Side-chain changes in a minibinder against a DUF4274 protein

The starting design was a 67-residue minibinder that laid its first strand along a DUF4274 domain-containing protein from Bacteroidales. Basic side chains on its sheet faced one acidic region of the target, and its first helix faced another. All structures and binding outcomes here were computed, and none came from an assay.

Target sequence: MYENLSEKRKQELDTLREWAVCAGDDYYFSMAQSDFEKSMKGCENEEFFKAYSRQRKIGMEEFANEISRQITSIHNSEELHYLLESYNYDDGNWTIMQCISHSCCDIHTARMVYWLLSPDYYYDSYTDLEHVPDSDINKGTPKVLKFIEEKALSKGFVHSLTSEYEDEEVPSSNEYTGRIPDSLFAGKD

Starting binder: MLKYDFERVRKNSILLPDGTVAYILRVDYWDGDEYKKKTIILEIPPEEYEEFKRKLRPNKSAIEELL

Modelled complex:
Amino acid sequence: MYENLSEKRKQELDTLREWAVCAGDDYYFSMAQSDFEKSMKGCENEEFFKAYSRQRKIGMEEFANEISRQITSIHNSEELHYLLESYNYDDGNWTIMQCISHSCCDIHTARMVYWLLSPDYYYDSYTDLEHVPDSDINKGTPKVLKFIEEKALSKGFVHSLTSEYEDEEVPSSNEYTGRIPDSLFAGKD
Amino acid sequence: MLKYDFERVRKNSILLPDGTVAYILRVDYWDGDEYKKKTIILEIPPEEYEEFKRKLRPNKSAIEELL
């Protein structure tokens, strides 16, 4: 896997991922500088201090725009898959949405993201994705799942990656076969 | 013997209908020469969620302590 990614490029993508999880998070934005620095003291992820400092300096919207430009400049399915493979799916879905809407997003990447967002928990608990109540905790996840389902049905994902990229969290079937688009299950190209 | 791959921790959270939060951790680890995966699901009261999330978000040592 990742035969076309240099170690330097992997490091660049790792940094982008850590900055991207900060996009849309306003928790630190309005803090007094001393409170922000105190909150960041002892932070083990040095990129968070840099990213939130940038966000505080240029504003929420411009920071998100900088991240969006970096993501849209990616023209390789392998890079998008690398970016999302270790993404923190608990940090909100704005960056995820930028990646899955990207024209080079591969079906293996879409499957990975879909199943890591736990559609089965939503289908177990609610009539359908449209009936999930809004919540900061769910972070708009049902809308992302629905987008992936619709893009899969319209055959909008590319098929540039090999089966080596099939994530282990992607089932070949489950009790929601027939409700979830077939192409989102493993090996259903 | 277990060595966790903290570069492959994948987290997600779901608010369940009963009002609890399912906090889902997917971790990779080495058991000797075997590369394995496990899923840990914690039930968190919704009022504790933000503090819990912030504790884990920037700190690999906090994730390690949970494991």

The first variant, Lys60Met with Ser61Glu in the binder's second helix, left computed binding about level. Both original residues had hydrogen-bonded to target Glu44, and neither replacement kept a stable contact, which suggested that those bonds contributed little. The starting design was retained.

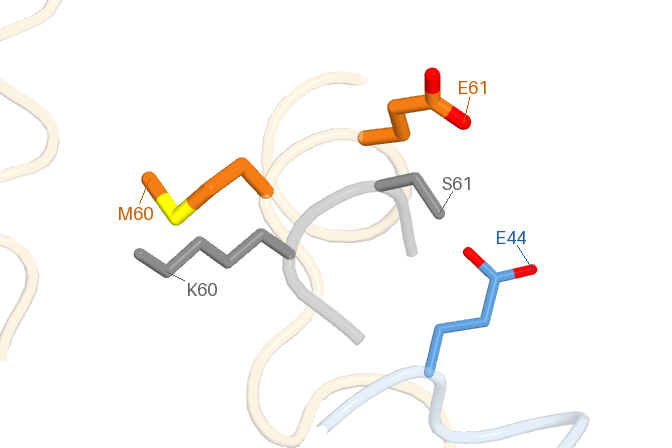
Lys60Met and Ser61Glu near target Glu44, with old side chains in gray, new ones in orange and target residues in blue. The close-ups each come from a single predicted structure, whose polar contacts are dashed; the text counts only contacts that most of the models share.

With Arg26Glu in the second strand and Lys37Arg in the third, computed binding went down. Arg37 preserved a salt bridge to target Glu168. Arg26, however, had rested against target Leu116 and paired with Glu169, and Glu26 put a negative charge beside that carboxylate. Repulsion was the likelier cause, and both mutations were dropped.

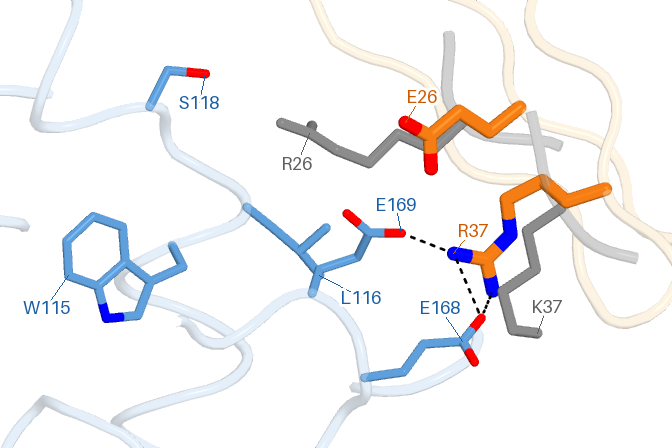
Arg26Glu and Lys37Arg with target Leu116, Glu168 and Glu169.

Arg10Trp in the first strand and Pro58His in the first helix were together expected to enhance affinity. Position 10 gave up salt bridges to target Asp167 and Glu168, but the indole lay against target Tyr89, Ile96, Val113, Leu116 and Leu117 and hydrogen-bonded to the Leu84 backbone. His58 kept proline's contact with target Cys43 and added packing and a hydrogen bond with Tyr28. Either change could have supplied the gain, and both were carried forward.

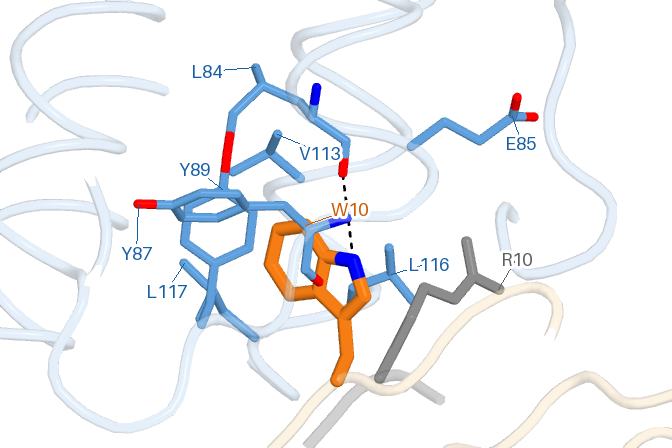
Arg10Trp with target Leu84, Tyr89, Val113, Leu116 and Leu117.

Next came Asn12Ala in the first strand and Glu50Leu in the first helix, and computed binding fell sharply. Asn12 had hydrogen-bonded to target Ser118 and the Leu117 backbone, which a methyl side chain cannot do. Leu50 lost glutamate's contact with target Tyr27. Either loss may have mattered, and the pair was discarded.

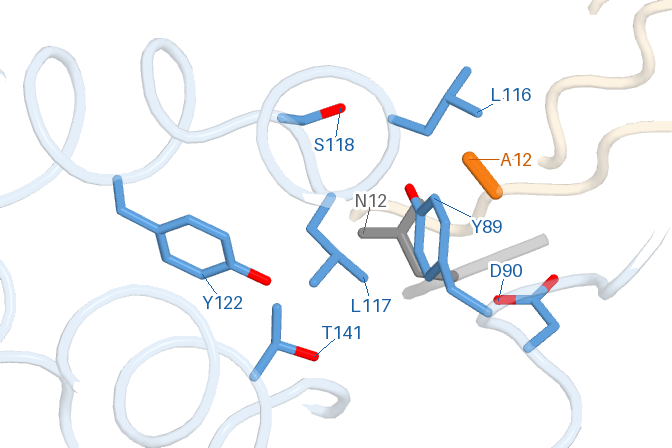
Asn12Ala with target Asp90, Leu117 and Ser118.

Arg8Asn in the first strand, with Pro17Gln in the following loop, was expected to reduce affinity greatly and was not kept. Arg8 had touched target Glu85 and Leu116 and formed a salt bridge with Asp167, whereas the short, neutral asparagine only hydrogen-bonded to target Ser86. Gln17 preserved the packing against target Ser125 and Tyr126, so position 8 seemed the likelier source of the loss.

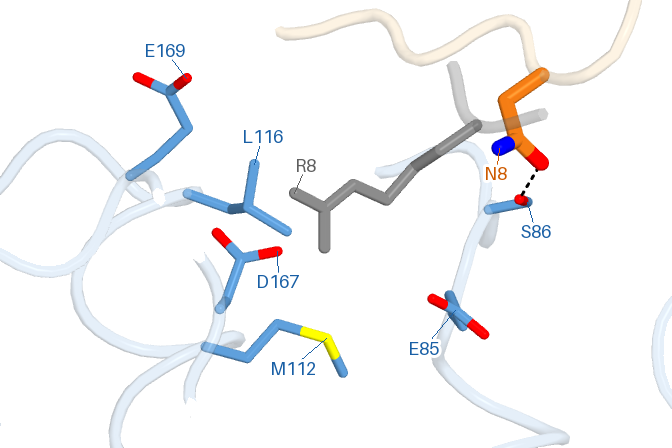
Arg8Asn with target Glu85, Ser86, Leu116 and Asp167.

Lys11Arg in the first strand and Arg57Lys in the first helix sent computed binding down. Arg11 lay against target Asn88 without lysine's hydrogen bond to it. Lys57 kept the salt bridge to target Asp25 and added one to Asp91, but lost a bond to the Asp90 backbone. Since charge was conserved, hydrogen-bond geometry may have mattered, though the contacts gave no clear explanation. Neither mutation was adopted.

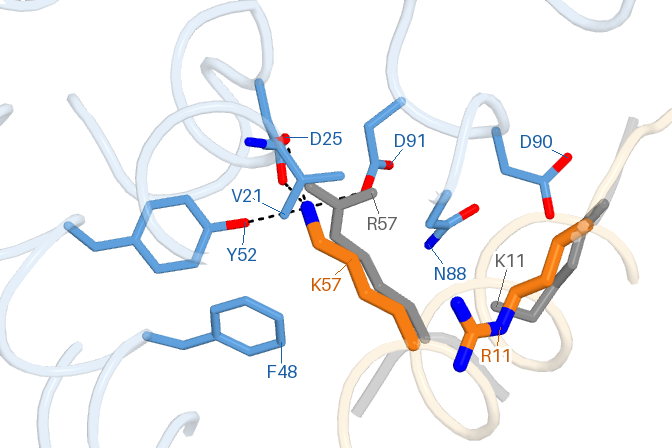
Lys11Arg and Arg57Lys with target Asp25, Asn88, Asp90 and Asp91.

When Ile14Gly in the first strand was paired with Val21Thr in the second, computed binding went down steeply. The binder's Thr21 still touched target Ile137, but Gly14 had nothing to replace isoleucine's packing against target Tyr121 and Tyr122. That loss, perhaps with glycine's tendency to loosen a strand, was the probable cause. The variant was set aside.

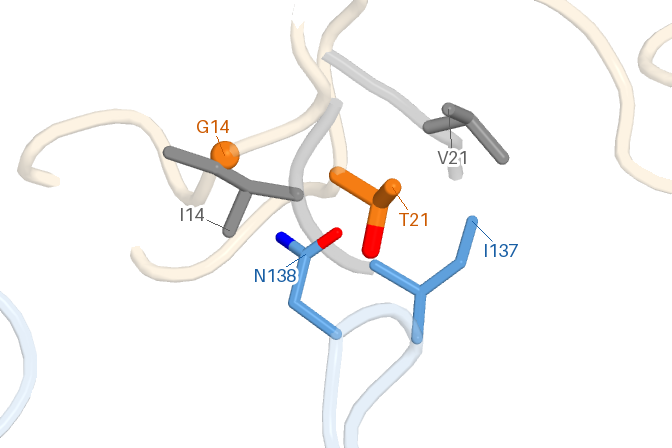
Ile14Gly and Val21Thr with target Ile137 and Asn138, the old binder superimposed on the new pose.

Ser13Ile and Arg26Leu, in the first and second strands, were expected to reduce affinity and were also dropped. Isoleucine lacked the hydroxyl that had bonded to the backbone of target Ile137. Leu26 still reached target Glu169, but without the salt bridge or arginine's hydrogen bond to Ser118. This again suggested a need for positive charge at position 26.

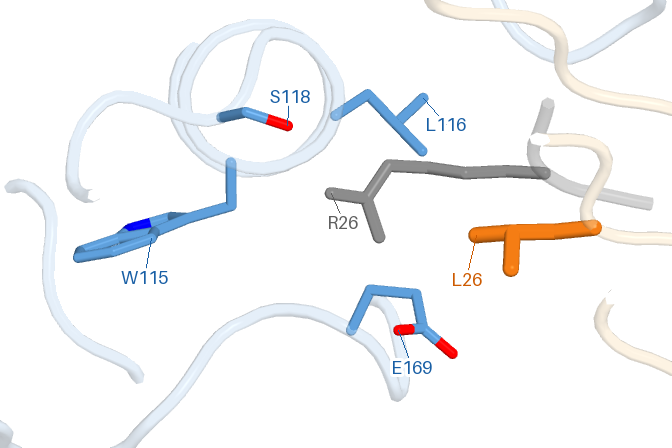
Arg26Leu with target Leu116, Ser118 and Glu169.

With Arg26Lys alone, computed binding went up. Lysine retained the salt bridge to target Glu169 and the contact with Leu116. It also packed against Glu169 and exchanged the bond to target Ser118 for one to the Trp115 backbone. The slimmer cation apparently fitted better, and this variant became the best design so far.

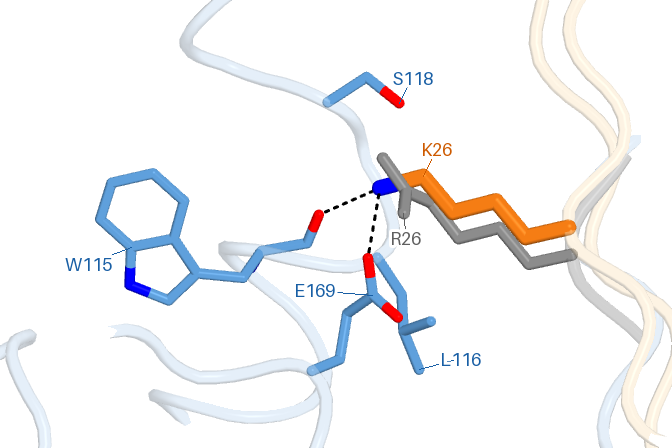
Arg26Lys with target Trp115, Leu116, Ser118 and Glu169.

Trp10Val, combined with Asn59His in the loop between the helices, lowered computed binding. Valine still touched target Tyr89 and Leu116, but lost Val113 and the indole's hydrogen bond, which by then went to the target's Tyr87 backbone. His59 gained a bond to the backbone of target Gly42, perhaps too little to compensate. Neither was kept.

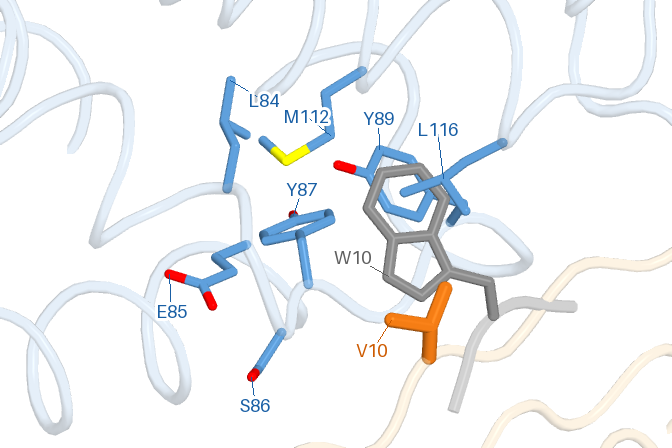
Trp10Val with target Tyr87, Tyr89 and Leu116.

The single mutation Asn12Trp was expected to reduce affinity by a large margin. Asparagine had hydrogen-bonded to target Thr141 and the Leu117 backbone. Tryptophan pressed against both residues and Asn138 but made neither bond. Taken with the alanine variant, this suggested that the site suited a compact polar side chain, and Asn12 stayed.

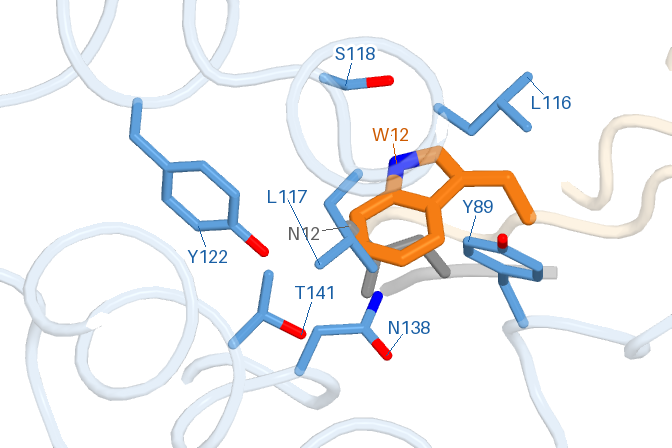
Asn12Trp with target Leu117, Asn138 and Thr141.

For Trp10Phe with Arg57Met, computed binding went down. Phenylalanine touched only target Leu116 and had no ring NH to donate. Methionine lay against target Phe48 and Tyr52 but gave up the salt bridge to Asp25 and hydrogen bonds to Tyr52 and the target's Val21 backbone. Lost polar contacts at either site could have been responsible, and the best design so far was unchanged.

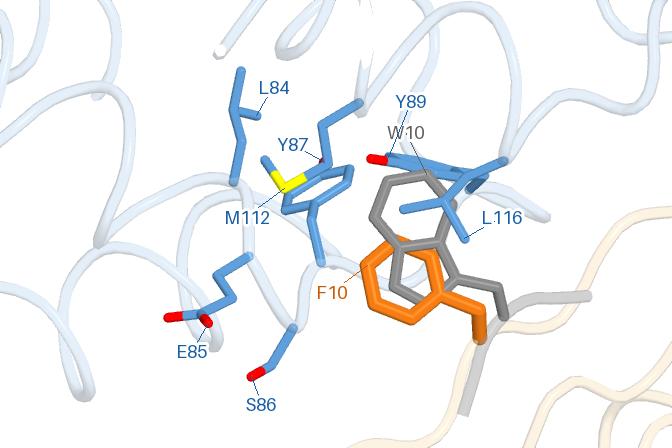
Trp10Phe with target Tyr87, Tyr89 and Leu116.

Arg8Leu and Lys11Asn, both in the first strand, drove computed binding far down and were discarded. Leu8 only grazed target Glu85 and Ser86, with no salt bridge to Asp167. Asn11 replaced packing against target Asp90 with a bond to its backbone. Removing two positive charges from such an acidic interface was a plausible cause.

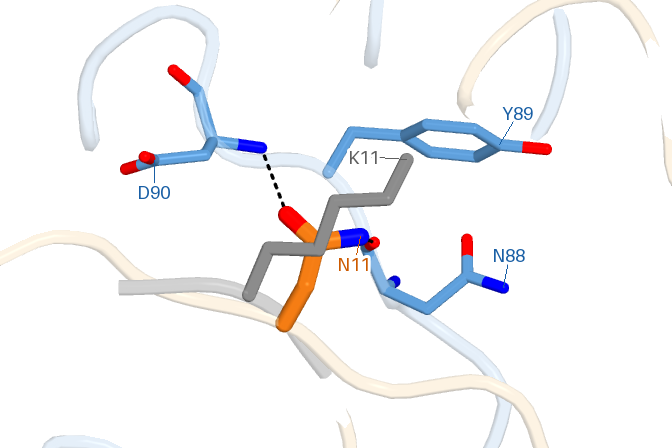
Lys11Asn with target Asn88, Tyr89 and Asp90.

Arg54Gln, alone in the first helix, was expected to reduce affinity. Glutamine maintained contact with target Tyr27 but could not form arginine's salt bridge to Asp25. The charge therefore appeared useful, and Arg54 was retained.

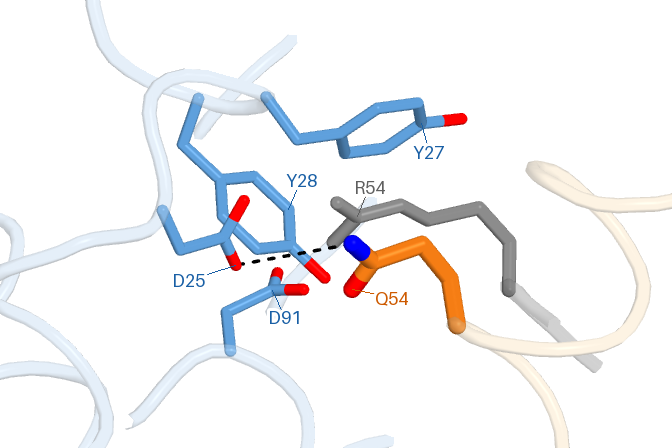
Arg54Gln with target Asp25 and Tyr27.

With Trp10Arg and Leu15Thr in the first strand, computed binding rose, and both were kept. The restored Arg10 touched target Leu116, paired with Asp167 and bonded to the Glu85 backbone. Thr15 kept leucine's contacts with target Ile137 and Asn138 but lost the backbone bond to Tyr126. The pose shifted, and the binder's Arg8 gained salt bridges to target Glu85 and Glu168. This charged network may have outweighed the lost indole packing, although neither mutation was tested alone.

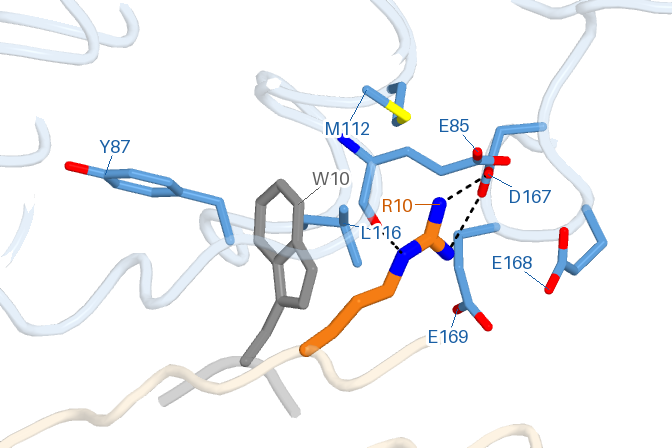
Trp10Arg with target Glu85, Leu116, Asp167 and Glu168.

That variant was the best overall, with computed binding far above the start and a confidently predicted interface. Its net changes were Leu15Thr, Arg26Lys and Pro58His.

Final binder: MLKYDFERVRKNSITLPDGTVAYILKVDYWDGDEYKKKTIILEIPPEEYEEFKRKLRHNKSAIEELL

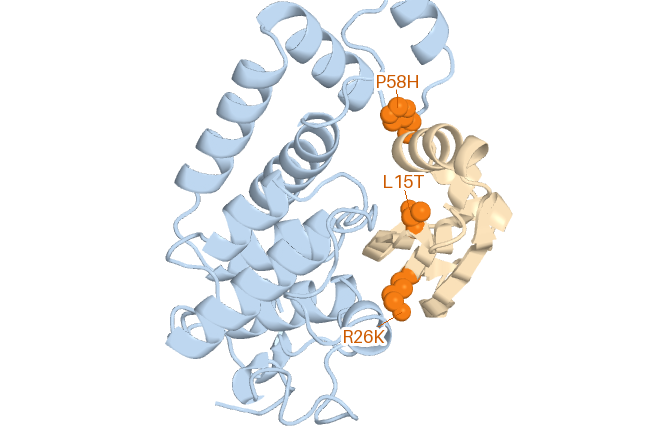
The final complex, with the target in pale blue, the binder in pale orange and side chains that differ from the start as orange spheres.

The predictions favored positive charge facing both acidic regions of this target. On the binder's sheet, that meant Arg8, Arg10, Lys26 and Lys37 toward target Glu85 and Asp167 to Glu169, with lysine preferred over arginine at 26. On its helix, it meant Arg54 and Arg57 on the side facing target Asp25 and Asp91, although Arg54 ended up packing against target Tyr27 and Tyr28 without a salt bridge. Position 10 accommodated tryptophan or arginine, both long enough to combine packing with hydrogen bonding.

Elsewhere, the favored binder had Lys11 beside target Asn88, a compact polar Asn12 bonding to the target backbone, and Ile14, Thr15 and His58 packing against target Tyr121, Ile137 and Tyr28, respectively. Positions 60 and 61 appeared tolerant. The predictions argued most directly against tryptophan at 12 and glutamine at 54. With less certainty, because the mutations came in pairs, they also disfavored removing positive charge at 8, 26 or 57, valine or phenylalanine at 10, and trimming the side chain at 12 or 14.